The target is a FRIGIDA-like protein from the legume tribe Trifolieae, or possibly one domain of it. The site is a mostly helical surface that mixes hydrophobic and charged side chains, and the binder is a 115-residue nanobody.

Target sequence: MYLFYFLNGLINCEMFNFVKHLINRKQIVAAVRFSCAYNLDDKDHLVDMLREHVQNVKLICESSCKKTNSIEIKDKARDQEIASLGTVLQCISDNNLESTGQLHKEIDYRILELKAHKGN

Starting nanobody: QVQLVESGGGLVQAGGSLRLSCAASGFPIRRGSTYWYRQAPGKEREWVAAILSASGSTEYADSVKGRFTISRDNAKNTVYLQMNSLKPEDTAVYYCYVFLYQEYWGQGTQVTVSA

The predicted pose of the binder on its target:
């Protein structure tokens, strides 16, 4: 059965390469969804990837808001972050990724913060 | 199909109370964070209160703290806004808003507080 183990090794290698490809393209949620579908990674690491992604989309929004005094441009950036956070929440829910719900709670509070600042 | 229906608005004298309801259909209300907004004539829509999905924590705008209470009844799939000690400044159309991966708005219910 050595051929069976060798072929399984090649299949797993190709799947990991595809995940790396998605991550290099900044498609973090897609990479996590693919890893869940094929059991390529543990849930704690996948949640850590999503948490880093959440931090990155926050930094993008904050950077965009610092570059302008336009309420319209700021609110567009806030809406873009809210949409990105929605995709993360759906990924967590669809894949049962969190036992504590800590990232979900952080995202809920960030969305509230963004909604409270709309129009400013 | 997600739908939100507000009710409980009306005319009340200053110092009075009203309870608004936001009944959800097409999804369990507990899965989304629920927000109340209001819009007075000639003003922009403003946030009033929120109840968060995961924690169930509540937050309020400074103008309503201590007077308004948001709550959730999962069995009835409904979020409430209890409004006490109402002031003429609270006169507005009140909107229920739910974030469940994307945003959903109700139709609004009129609250009028007479002096």

All structures and effects here come from computational prediction, and none is measured. Residues are numbered sequentially along each chain, not by an antibody scheme. Each step mutates the parent, meaning the best nanobody so far.

## Step 1: CDR2 and CDR3

Q: Is binding preserved in the Ala54Gly + Leu100Tyr variant?

A: No, predicted binding drops, and the variant has no reliable pose. The parent's Ala54 rests against target His104 and Lys105, and its backbone hydrogen-bonds to target Asp108. Glycine may loosen that turn, though Leu100, which has no consistent contact, changes too.

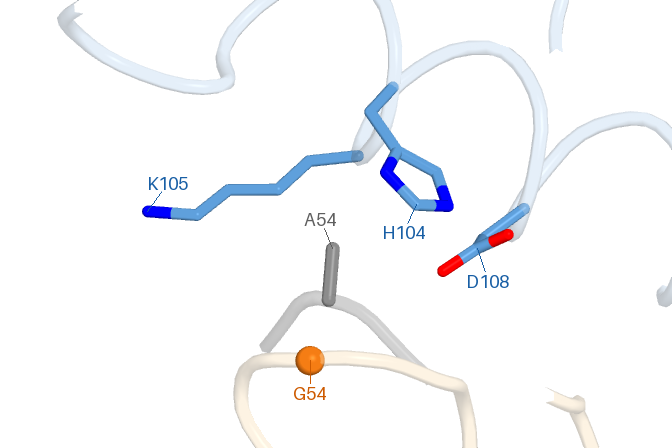
Ala54Gly overlaid on the parent's pose near target His104, Lys105 and Asp108, with the old side chain gray, the new orange and the target blue. Only one of the repeated predictions is pictured each time, with dashes for its possible hydrogen bonds; the text counts only contacts that most of the models share.

## Step 2: CDR1 and CDR2

Q: How would Tyr35Arg + Ser53Asp change the interaction?

A: It would be expected to weaken it, and the model cannot place the variant confidently. Tyr35 lies against target Leu112, a poor partner for charged arginine. Ser53's backbone binds target Asp108, which could repel an aspartate.

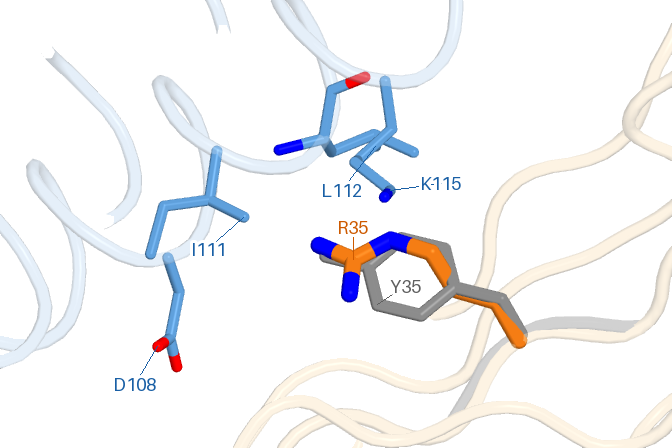
Tyr35Arg overlaid on the parent's pose, with target Asp108, Ile111, Leu112 and Lys115.

## Step 3: CDR2

Q: Does Ala54Asn + Glu59Leu improve complementarity?

A: No, predicted binding worsens, with no dependable pose. Asparagine adds polar bulk where Ala54 meets target His104 and Lys105, while leucine removes a charge beside target Leu112. Either could be responsible.

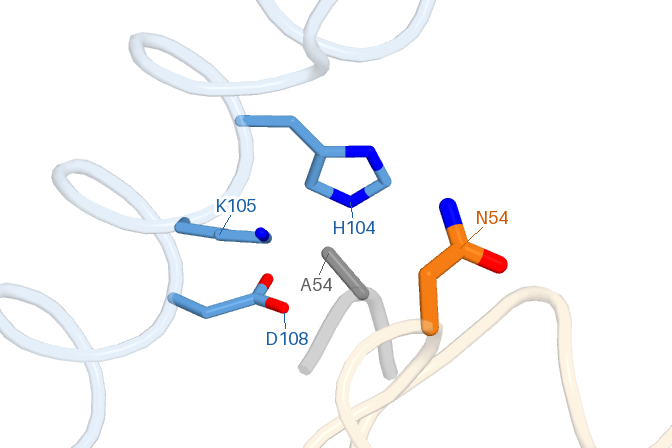
Ala54Asn overlaid on the parent's pose, with target His104, Lys105 and Asp108.

## Step 4: CDR1 and CDR3

Q: Would Ser33Asp + Tyr97Trp be worth keeping?

A: No, modelled binding declines and the pose becomes uncertain. Ser33 just grazes target Asp108, so aspartate may bring like charges together. Tryptophan is bulkier than Tyr97 and lacks the hydroxyl available for its hydrogen bond to target Lys115.

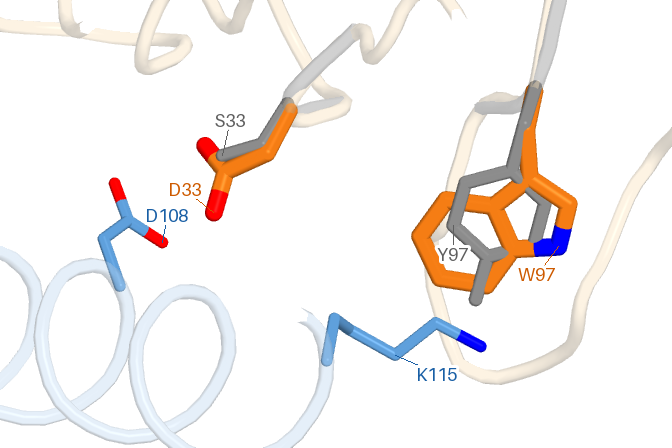
Tyr97Trp and Ser33Asp overlaid on the parent's pose, with target Asp108 and Lys115.

## Step 5: CDR2

Q: Is binding preserved in the Ser55Asp variant?

A: Preserved and improved, by prediction, so this becomes the parent. Aspartate keeps serine's contact with target Lys105 and adds a salt bridge, the likely source of the gain. Binder Ser33 and Ser53 gain hydrogen bonds to target Asp108, and Glu59 gains one to target Tyr109. Meanwhile, binder Leu52 leaves target Leu112, and Tyr97 loses its hydrogen bond to target Lys115.

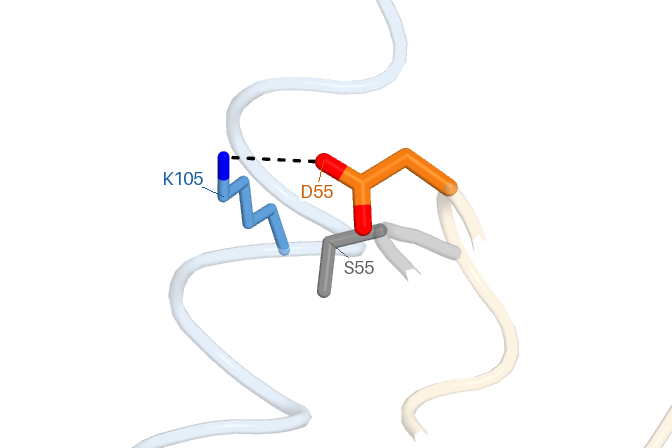
Ser55Asp beside target Lys105.

## Step 6: CDR1 and CDR2

Q: How would Arg31Lys + Thr58Leu change the interaction?

A: It is predicted to strengthen it, and both mutations carry forward. Neither position touches the target consistently, before or after, so the contacts don't explain the gain.

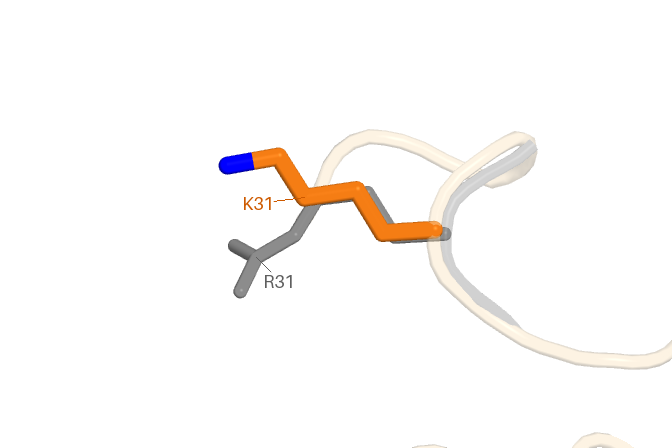
Arg31Lys, with no target residue near enough to draw.

## Step 7: CDR1 and CDR2

Q: Does Pro28Ala + Glu59Gln improve complementarity?

A: No, computed binding worsens. Position 28 makes no lasting contact as either residue. Glutamine at 59 still touches target Leu112 but loses glutamate's packing and hydrogen bond with target Tyr109.

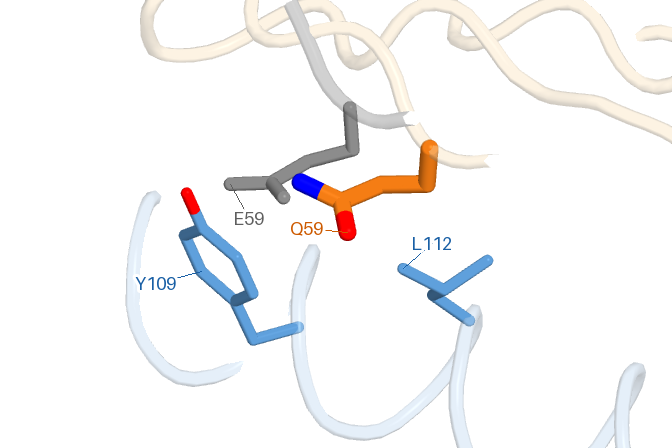
Glu59Gln with target Tyr109 and Leu112.

## Step 8: CDR2 and CDR3

Q: Would Asp55Asn + Tyr101Glu be worth keeping?

A: No, predicted binding falls sharply, and no convincing pose remains. Neutral asparagine cannot form Asp55's salt bridge with target Lys105. Tyr101 lies against target Leu89 and Gln90 and hydrogen-bonds to Ser93, a reach that the shorter, charged glutamate probably cannot match.

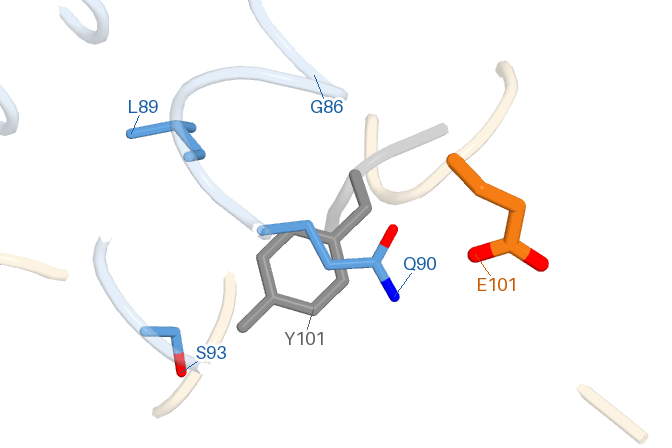
Tyr101Glu overlaid on the parent's pose, with target Gly86, Leu89, Gln90 and Ser93.

## Step 9: CDR2

Q: Is binding preserved with Glu59Gln alone?

A: No, predicted binding is reduced. Position 59 again lets go of target Tyr109, perhaps because an amide accepts hydrogen bonds less strongly than a carboxylate. Binder Ser57 picks up a bond to that tyrosine, but Phe99 loses target Leu89. This mutation alone could account for the loss in step 7.

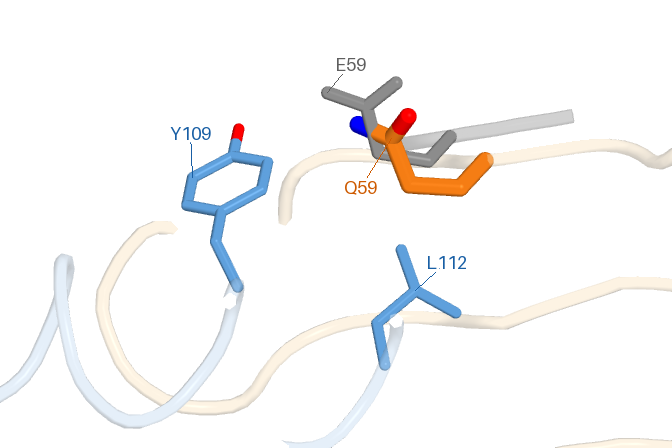
Glu59Gln beside target Tyr109 and Leu112.

## Step 10: CDR1 and CDR3

Q: How would Ser33Ala + Phe99Trp change the interaction?

A: It would weaken it, according to the model. Alanine gives up Ser33's hydrogen bond to target Asp108. Tryptophan keeps Phe99's contacts with target Ile82, Gly86, Leu89 and Ile111 and also reaches Lys115. Neighboring contacts rearrange, and binder Tyr101 loses its bond to target Ser93, so the larger ring may be shifting the loop.

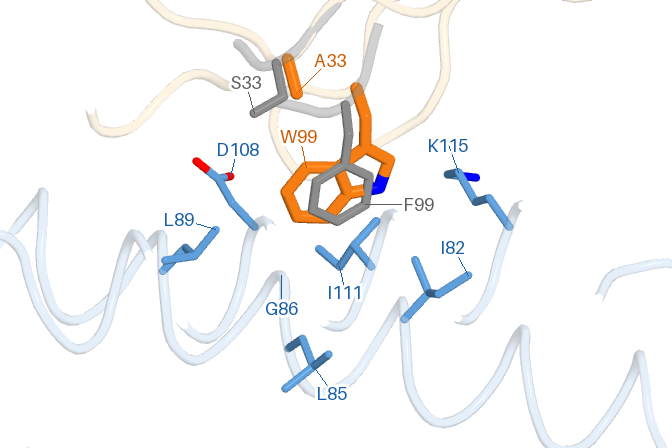
Phe99Trp and Ser33Ala amid target residues including Ile82, Leu89, Asp108, Ile111 and Lys115.

## Step 11: CDR2

Q: Does Asp55Ser improve complementarity?

A: No, predicted binding is far worse, and the pose is no longer reliable. This single reversion removes the charge that pairs with target Lys105, supporting the importance of that salt bridge. The starting nanobody does find a pose with serine here, so the cost seems to depend on the rest of the sequence.

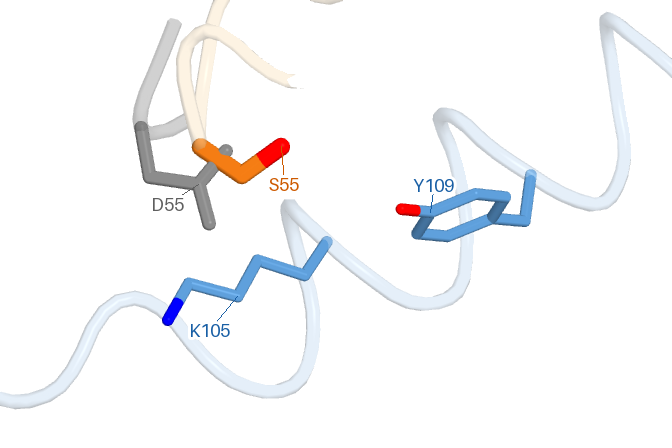
Asp55Ser with target Lys105 and Tyr109.

## Step 12: CDR2

Q: Would Leu52Arg + Asp55Trp be worth keeping?

A: No, modelled binding declines steeply, leaving no trustworthy pose. Leu52 sits against target Asp108 and Tyr109. Arginine could in principle pair with that aspartate, but any benefit is hidden, since tryptophan also removes the salt bridge to target Lys105.

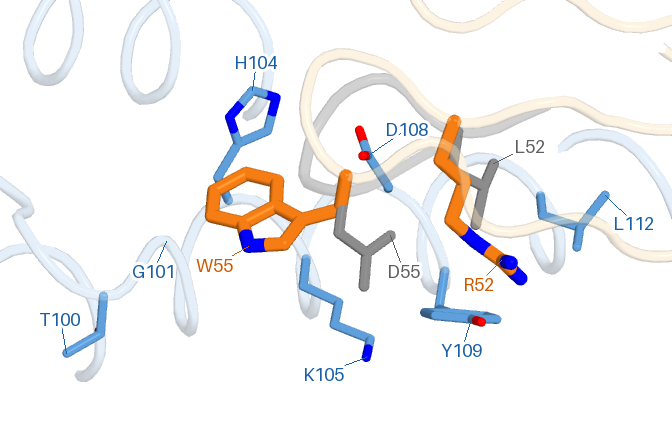
Leu52Arg and Asp55Trp overlaid on the parent's pose, with target residues including His104, Lys105, Asp108 and Tyr109.

## Step 13: CDR1 and CDR3

Q: Is binding preserved in the Tyr35Trp + Glu103Asp variant?

A: No, predicted binding is greatly reduced, with no settled pose. Tryptophan may crowd the spot where Tyr35 meets target Leu112. Glu103 touches target Ile82 and forms a salt bridge with Lys115, despite sitting near the like-charged target Asp79. The shorter aspartate may not reach the lysine.

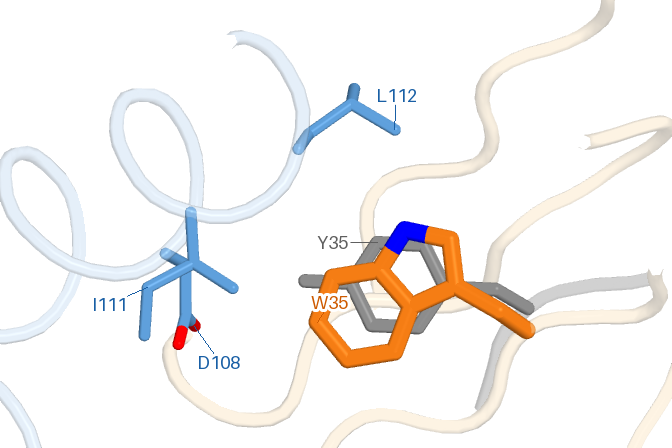
Tyr35Trp with target Asp108, Ile111 and Leu112.

## Step 14: CDR2 and CDR3

Q: How would Asp55Ser + Gln102Arg change the interaction?

A: It is predicted to weaken it greatly, with the pose left in doubt. Gln102 has no regular target contact, and arginine there doesn't make up for losing the salt bridge to target Lys105. Asp55Ser alone produces a similarly large drop.

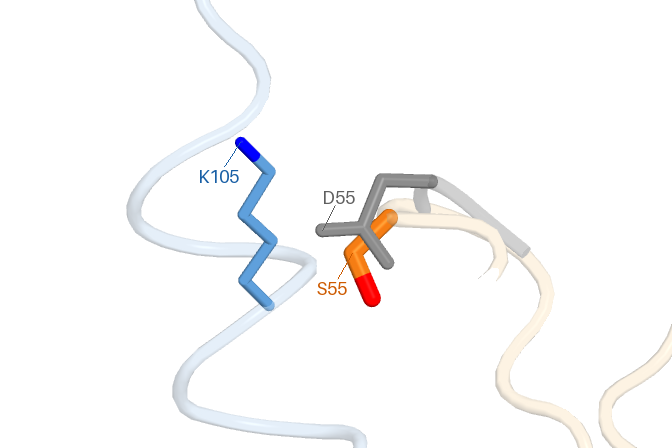
Asp55Ser next to target Lys105.

## Step 15: CDR2 and CDR3

Q: Does Ala54Lys + Phe99Leu improve complementarity?

A: No, computed binding is much worse, and no clear pose emerges. Lysine puts a positive charge beside target Lys105, where Ala54 sits. Leucine may also cover less of the patch that Phe99 occupies, formed by target Ile82, Gly86, Leu89 and Ile111.

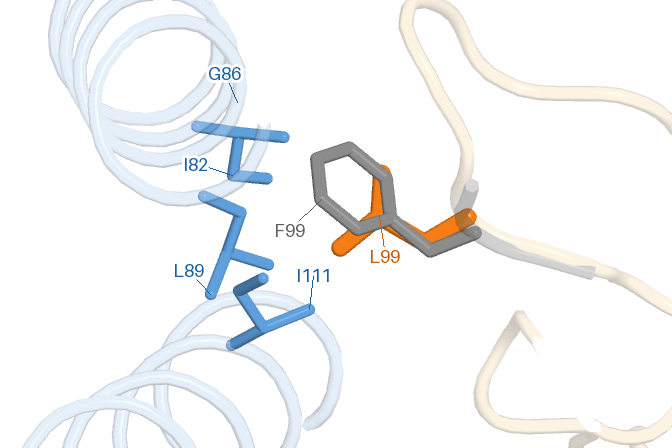
Phe99Leu overlaid on the parent's pose, with target Ile82, Gly86, Leu89 and Ile111.

## Step 16: CDR1 and CDR3

Q: Would Pro28Ala + Tyr97Val be worth keeping?

A: Yes, predicted binding improves greatly, and this becomes the parent. Position 28 stays out of steady contact, and valine only brushes target Lys115, which Tyr97 pressed against.

Binder Tyr35 now reaches that lysine, framework Tyr37 trades packing against it for a hydrogen bond to its backbone, and framework Trp47 meets target Ala116. Binder Ser33 loses its bond to target Asp108, and Phe99 loses target Leu89. The smaller valine may let the helix settle closer, though neither mutation is tested alone.

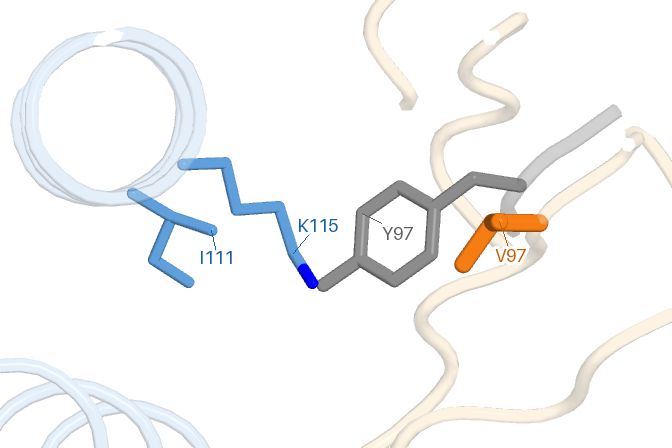
Tyr97Val with target Ile111 and Lys115.

## Step 17: CDR1 and CDR2

Q: Is binding preserved in the Tyr35Leu + Ala54Asn variant?

A: No, predicted binding drops a long way. Leucine at 35 keeps target Lys115 but loses Leu112, which binder Ala50 now touches. Asparagine retains Ala54's contacts, while neighboring Ser53 loses its backbone bond to target Asp108. The missing ring or a disturbed turn could each contribute.

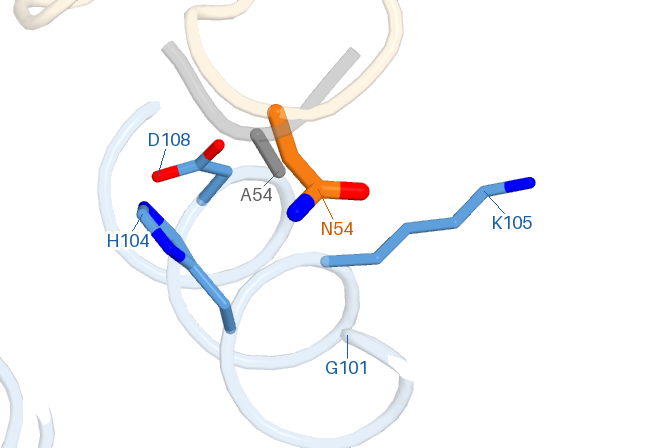
Ala54Asn with target Gly101, His104, Lys105 and Asp108.

## Step 18: CDR2

Q: How would Gly56Asn + Glu59Gln change the interaction?

A: It likely wouldn't change predicted binding, and the parent stays. Position 56 has no stable contact either way. Glutamine keeps target Leu112 and loses Tyr109, while binder Asp55 gains a hydrogen bond to that tyrosine.

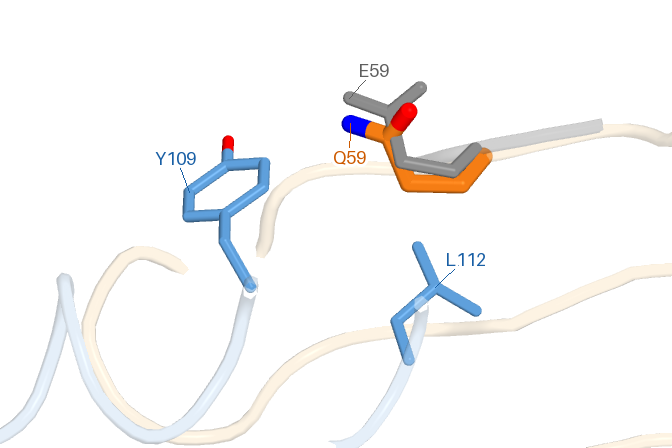
Glu59Gln near target Tyr109 and Leu112.

## Step 19: CDR2

Q: Does Glu59Gln alone improve complementarity in this parent?

A: No, predicted binding is about the same, so the mutation is not kept. Contact with target Tyr109 disappears as in step 9, now without an evident cost. Perhaps the contacts gained in step 16 make it less important.

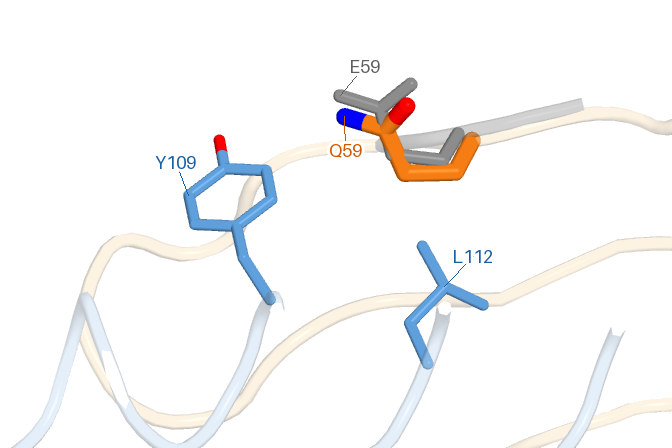
Glu59Gln alongside target Tyr109 and Leu112.

## The resulting design

The best design comes from step 16 and carries Pro28Ala + Arg31Lys + Ser55Asp + Thr58Leu + Tyr97Val. It is predicted to bind far better than the start, with a confidently modelled interface.

Final nanobody: QVQLVESGGGLVQAGGSLRLSCAASGFAIRKGSTYWYRQAPGKEREWVAAILSADGSLEYADSVKGRFTISRDNAKNTVYLQMNSLKPEDTAVYYCVVFLYQEYWGQGTQVTVSA

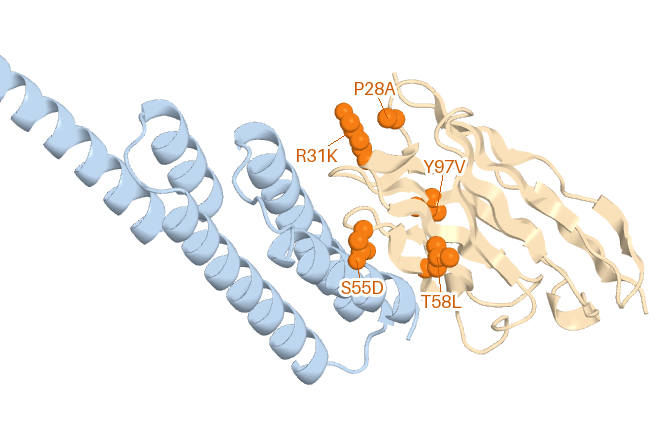
The whole final complex, with the target pale blue, the binder pale orange and side chains that differ from the start as orange spheres.

## What this target wants

The predictions most clearly favor a negative charge at binder position 55, facing target Lys105. Beside it, they favor the small Ala54 and Ser53, whose backbones bind target Asp108, with Leu52 against target Asp108, Tyr109 and Leu112. Glu59 bonds to target Tyr109, but how much that matters depends on the parent.

Aromatic side chains carry much of the remaining interface. Binder Tyr35 and Trp47 cover target Leu112, Phe99 covers target Ile82, Gly86 and Ile111, and Tyr101 reaches target Leu89, Gln90 and Ser93. Around target Lys115, the favored arrangement has a salt bridge from Glu103, a backbone hydrogen bond from Tyr37 and a small valine at 97.

The predictions argue against removing the charge at 55. More tentatively, since the evidence comes from paired mutations, they disfavor acids near target Asp108, substitutions at binder position 54, a bulkier residue at 97, and replacing the rings at 35, 99 and 101.